Mutating an antibody Fv against an Actinomycetes response regulator

The target is a response regulator transcription factor from Actinomycetes: MEVVHLTRTELLVLRELTTGQTLAKVAGTTFTSVNTIKTHVRSIYRKLGVGSRAEAIARARELRLLK

The starting Fv, numbered sequentially along each chain (H: heavy, L: light, target residues unprefixed): VH: EVQLVESGGGVVQPGGSLRLSCAASGFTLSSYDMHWVRQAPGKGLEWVSVIEIGTGRTYYADSVKGRFSISRDDSKNSLYLQMNSLRTEDTALYYCAKEDDQDDEETGSVFFNMDVWGQGTTVTVSS VL: QSVLTQPPSASGTPGQRVTISCSGSSSDFGSSGVNWYQQLPGTAPKLLIYSNNKRASGVPDRFSGSKSGTSASLAISGLQSEDEADYYCAALMSGGGYVFGGGTKLTVL

All structures and binding changes here are computational predictions, not experimental observations.

1. H:Glu52 goes to Phe, L:Leu92 to His and L:Gly95 to Asn. The glutamate forms a salt bridge with Arg46, the leucine lies against Arg46 and Gly49, and the glycine makes a backbone hydrogen bond with Lys47. The predicted effect is strongly negative. No reliable pose emerges, so disruption around Arg46 is only a plausible cause.

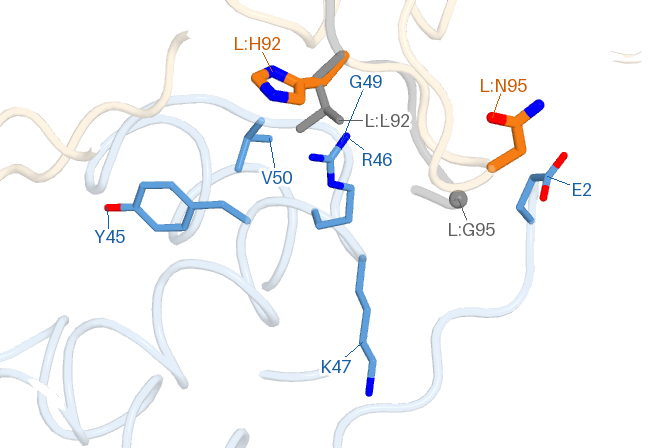
L:Leu92 to His and L:Gly95 to Asn near Arg46, Lys47 and Gly49, with old side chains gray, new ones orange and target residues blue. Each close-up shows one of several predicted models, with close polar atoms joined by dashes; the text goes by what most predictions agree on, which may be fewer bonds.

2. L:Ser94, which only grazes Lys47, Leu48, Gly49 and Arg59, becomes Ile. This is predicted to improve binding and sets a new baseline. The isoleucine reaches Glu2, Val4 and Leu48, probably covering nonpolar surface that serine is too small and polar to use.

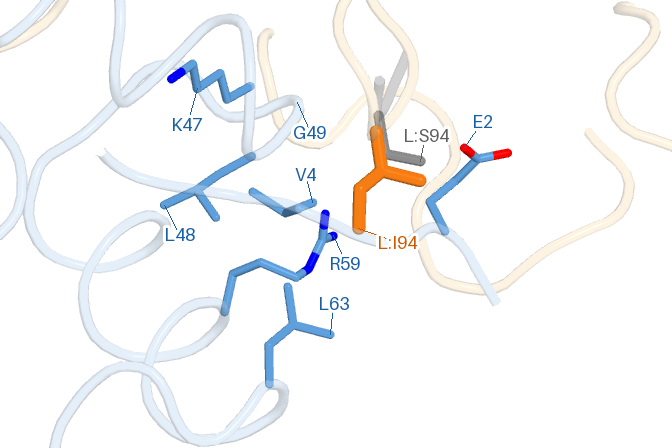
L:Ser94 to Ile beside Glu2, Val4 and Leu48.

3. The mutations are H:Tyr59 to Glu, H:Glu99 to Trp, L:Ser31 to Tyr and L:Leu92 to Gln. H:Tyr59 and L:Leu92 rest against Arg46, H:Glu99 pairs with Arg42 and Arg46, and L:Ser31 touches Val50 and hydrogen-bonds to Arg59. The modelled interface deteriorates sharply, leaving the binder's placement uncertain. Putting a bulky ring where an acid serves both arginines is one likely problem.

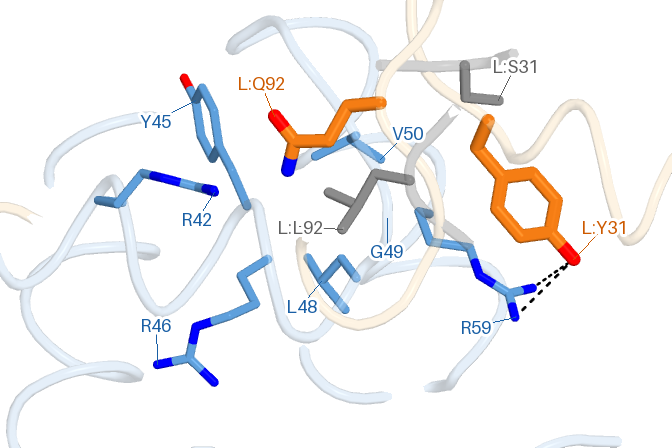
L:Ser31 to Tyr and L:Leu92 to Gln near Arg46, Val50 and Arg59.

4. H:His35 becomes Glu, H:Asp100 Trp, H:Glu105 Leu and L:Ile94 Asp. The first two skim Arg46 and Arg42 respectively, H:Glu105 pairs with Lys38, and L:Ile94 covers Val4 and Leu48. The result is far inferior by the score. H:Glu35 and L:Asp94 gain salt bridges to Arg46 and Arg59, while the tryptophan finds no stable partner and H:Leu105 touches Leu23. The new bridges apparently cannot repay the lost nonpolar packing and Lys38 pairing.

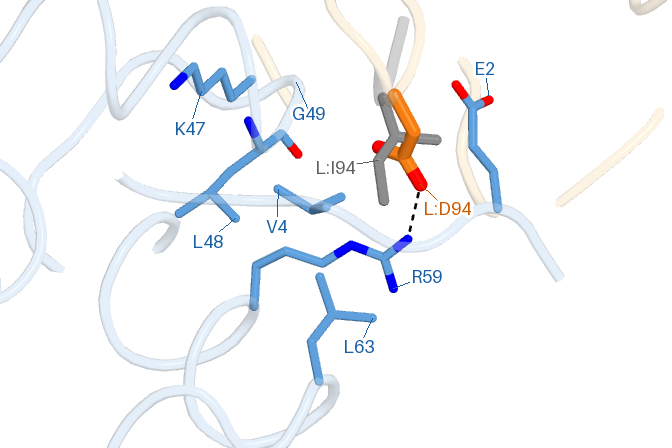
L:Ile94 to Asp beside Val4, Leu48 and Arg59.

5. H:Val50 goes to His, H:Tyr59 to Asn and H:Phe112 to Gln. All three original residues press against Arg46, and the phenylalanine also meets Tyr45. The set is predicted to impair binding severely. H:His50 hydrogen-bonds to Arg46, but H:Glu52 loses its salt bridge there, H:Asn59 hardly reaches it, and H:Gln112 gives up Tyr45. Arg46 seems to need aromatic walls as well as polar partners.

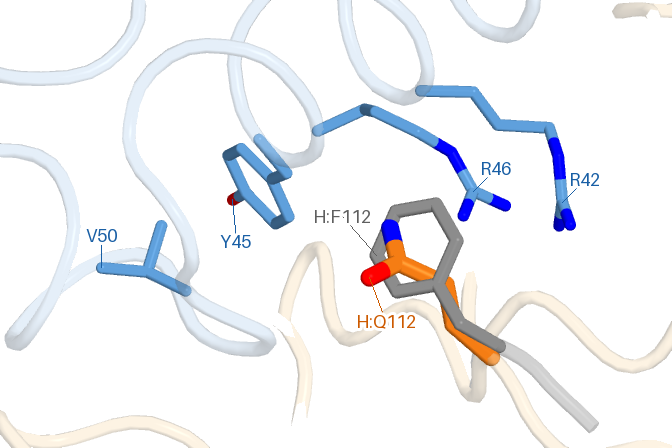
H:Phe112 to Gln near Arg42, Tyr45 and Arg46.

6. This trial takes H:Gly108 to Ser, L:Ser32 to Tyr, L:Ile94 to Val and L:Gly95 to Ser. The glycine backbones bond to Tyr45 and Lys47 respectively, L:Ser32 touches Val50, and L:Ile94 sits on the Leu48 patch. The predicted effect is heavily negative. Crowding by the tyrosine or strain in the light-chain loop is conceivable, but there is no trustworthy structure to show either.

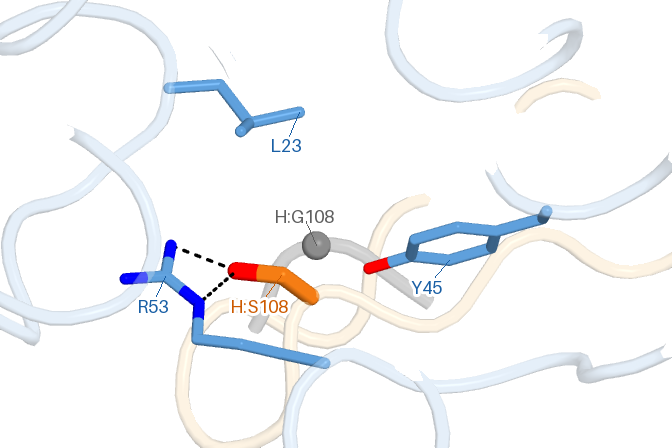
H:Gly108 to Ser beside Leu23, Tyr45 and Arg53.

7. H:Asp103, salt-bridged to Arg42, becomes Trp; H:Phe112, against Tyr45 and Arg46, becomes Glu; and L:Ile94, on Val4 and Leu48, becomes Arg. By the score this is far inferior, and the complex cannot be modelled with confidence. Charging two hydrophobic contact positions may be responsible.

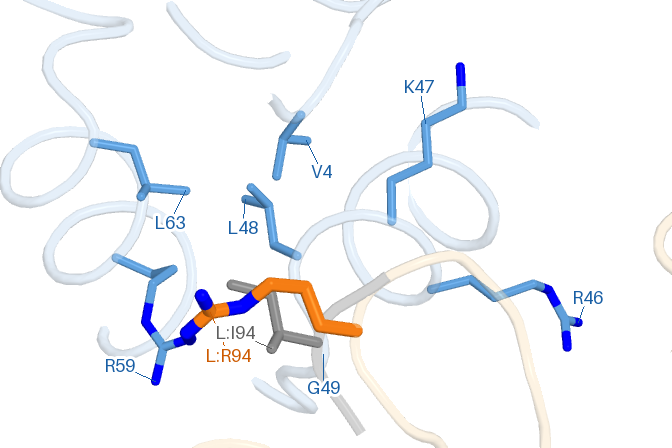
L:Ile94 to Arg near Val4, Leu48 and Arg59.

8. H:Gly54 goes to Lys, H:Asp101 to Asn, H:Asp103 to Phe and H:Gly108 to Leu. H:Gly54 brushes Thr39, H:Asp101 brushes Lys38 and Arg42, H:Asp103 pairs with Arg42, and the H:Gly108 backbone bonds to Tyr45. The modelled interface improves, and all four mutations join the baseline. H:Phe103 lies against Leu23, Lys38 and Val41, H:Leu108 adds Leu23 and Arg53 while keeping the Tyr45 bond, and H:Lys54 settles on Thr39. Burial around Leu23 plausibly outweighs the lost salt bridge, though no mutation is tested alone here.

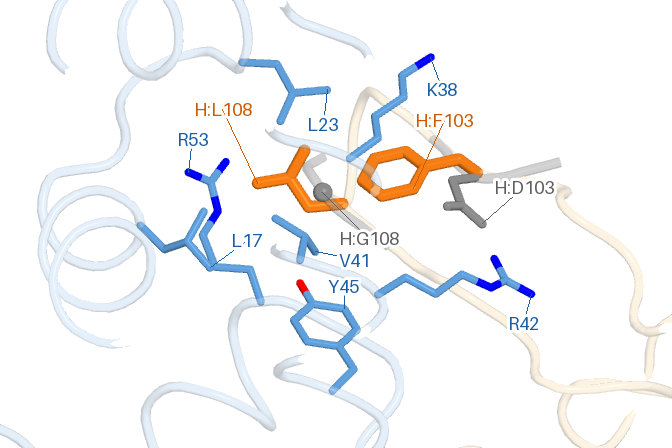
H:Gly108 to Leu and H:Asp103 to Phe around Leu23, Lys38, Val41 and Arg53.

9. H:Lys54 and H:Arg57 both become Asn, H:Asp100 becomes Leu and L:Ile94 Ala. The lysine touches Thr39, the arginine bonds to Glu10 and Ser43 but sits close to Lys47, the aspartate's backbone bonds to Arg42, and the isoleucine covers the Leu48 patch. Predicted binding is essentially unchanged, so the baseline stays. H:Asn54 hydrogen-bonds to Thr39, while the other three largely withdraw. Relief of repulsion from Lys47 may offset the lost packing.

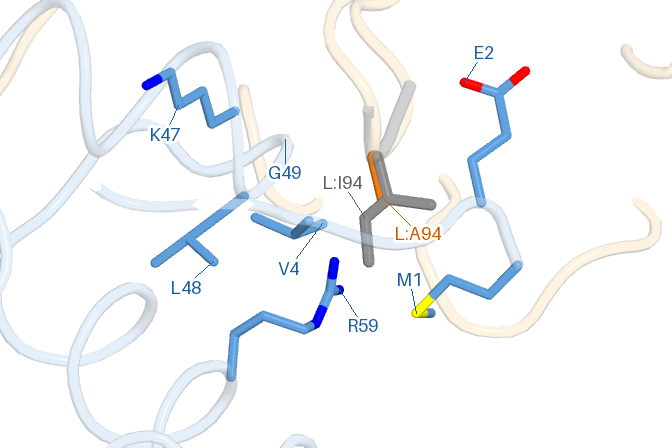
L:Ile94 to Ala beside Glu2, Val4 and Leu48.

10. H:Tyr59 and H:Phe112, both flanking Arg46, become Glu, and H:Leu108, on Leu23 and Arg53, becomes Gln. This is predicted to impair binding greatly. The glutamine keeps the leucine's contacts and adds a bond to the Gln21 backbone. H:Glu59 disengages, and H:Glu112 trades packing on Arg42, Tyr45 and Arg46 for a salt bridge to Arg46. The missing rings are therefore the likelier cause.

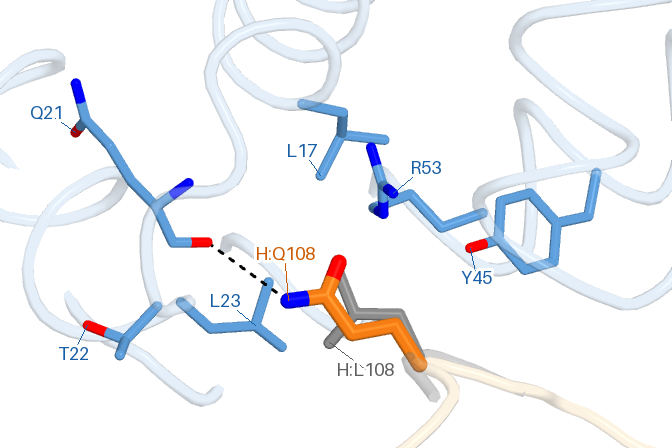
H:Leu108 to Gln near Gln21, Leu23, Tyr45 and Arg53.

11. L:Ser31, which touches Val50 and hydrogen-bonds to Arg59, goes to Gly. The predicted effect is about neutral, and the serine is retained. Glycine makes only glancing contacts, suggesting that this hydroxyl contributes little overall.

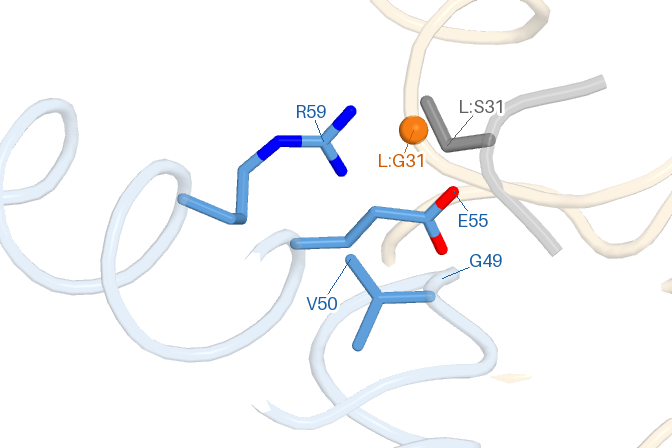
L:Ser31 to Gly beside Val50 and Arg59.

12. H:Arg57 becomes Asn, H:Ser109 Asp and L:Gly97 Lys. The arginine contacts Glu10, Ser43 and Lys47, the serine skims Tyr45, Gly51 and Ser52, and the glycine has no lasting contact. The design is superior by the score and becomes the baseline. L:Lys97 forms a salt bridge with Glu2, whereas H:Asn57 and H:Asp109 scarcely meet the target. The new ion pair and the removal of a positive charge beside Lys47 may both help.

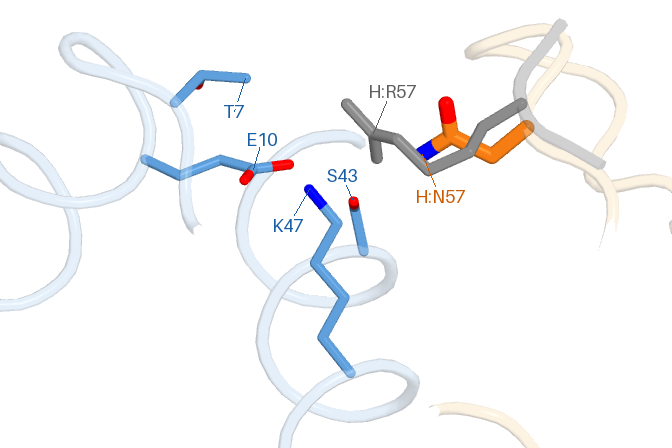
H:Arg57 to Asn near Glu10, Ser43 and Lys47.

13. H:Lys54, resting on Thr39, reverts to Gly. The modelled interface is about as good as before, and the baseline keeps the lysine. The Thr39 contact fades and the H:Phe111 backbone loses a bond to Arg42, so neither appears essential.

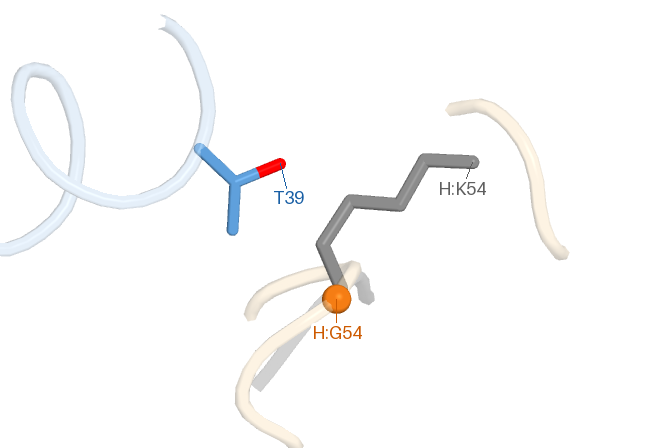
H:Lys54 to Gly beside Thr39.

14. H:Glu105, paired with Lys38, goes to Asn; H:Leu108, on Leu23 and Arg53, to Met; and H:Phe111, whose backbone bonds to Arg42, to Glu. Predicted binding hardly shifts, and none is carried forward. The asparagine hydrogen-bonds to Lys38, the methionine preserves the packing and adds Leu17, and the backbone bond survives. Each replacement seems to do much the same job as its predecessor.

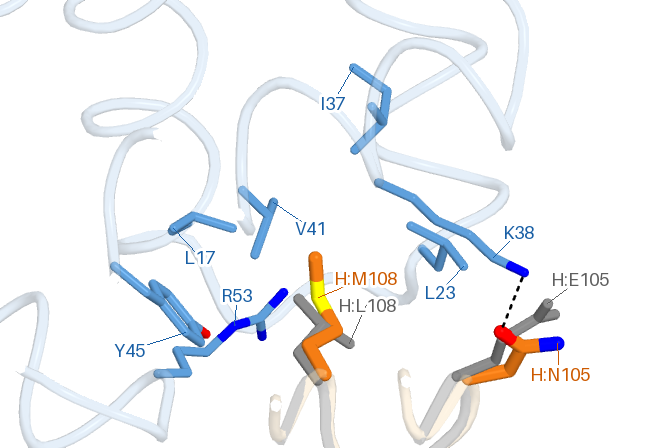
H:Leu108 to Met and H:Glu105 to Asn near Leu17, Leu23, Lys38 and Arg53.

15. H:Tyr59 becomes Gln, H:Gln102 Thr, H:Glu105 Ser and L:Lys97 Ser. The tyrosine leans on Arg46, the glutamine's backbone bonds to Arg42, and the glutamate and lysine pair with Lys38 and Glu2 respectively. The predicted effect is negative, so the baseline stands. H:Ser105 still hydrogen-bonds to Lys38, but the other three interactions disappear, and these losses probably add up.

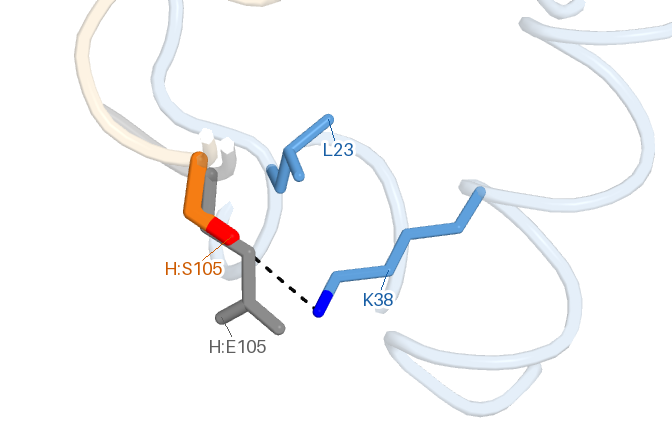
H:Glu105 to Ser beside Leu23 and Lys38.

The best design comes from trial 12 and is far superior to the start by the score, with a confidently modelled interface: VH: EVQLVESGGGVVQPGGSLRLSCAASGFTLSSYDMHWVRQAPGKGLEWVSVIEIKTGNTYYADSVKGRFSISRDDSKNSLYLQMNSLRTEDTALYYCAKEDNQFDEETLDVFFNMDVWGQGTTVTVSS VL: QSVLTQPPSASGTPGQRVTISCSGSSSDFGSSGVNWYQQLPGTAPKLLIYSNNKRASGVPDRFSGSKSGTSASLAISGLQSEDEADYYCAALMIGGKYVFGGGTKLTVL

It carries H:Gly54 to Lys, H:Arg57 to Asn, H:Asp101 to Asn, H:Asp103 to Phe, H:Gly108 to Leu, H:Ser109 to Asp, L:Ser94 to Ile and L:Gly97 to Lys.

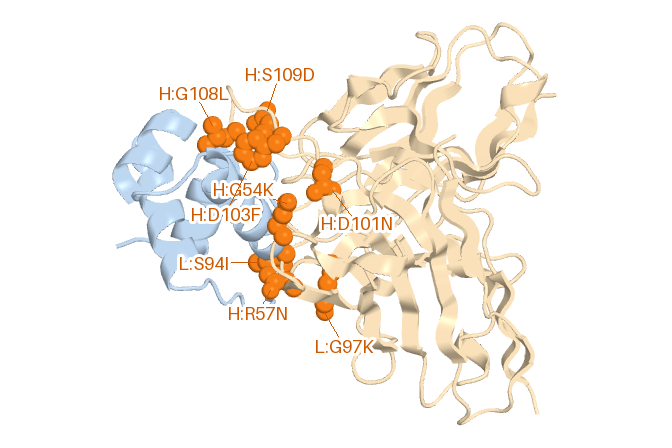
The whole final complex, with the target pale blue, the binder pale orange and side chains that differ from the start as orange spheres.

The predictions favor a binder that surrounds Arg42 and Arg46 with both charge and packing: acids at H:33, H:52 and H:99, aromatic rings at H:59 and H:112, and aliphatic side chains at H:110 and L:92. Glycines at L:95 and L:96 add backbone bonds to Lys47 and Arg46. Around this core they favor hydrophobic residues at H:103 and H:108 against Leu23, isoleucine at L:94 against Val4 and Leu48, a polar partner for Lys38 at H:105, lysine at L:97 for Glu2, and a neutral H:57 beside Lys47. Of these, only the L:94 gain is isolated by a single mutation, while H:54 and L:31 each tolerate glycine.

The main thing to avoid is trading core packing for extra charge or hydrogen bonds, however basic the target surface looks. Every combination that removes H:Tyr59 or H:Phe112, or puts an aromatic ring in place of H:Glu52 or H:Glu99, is predicted to impair binding.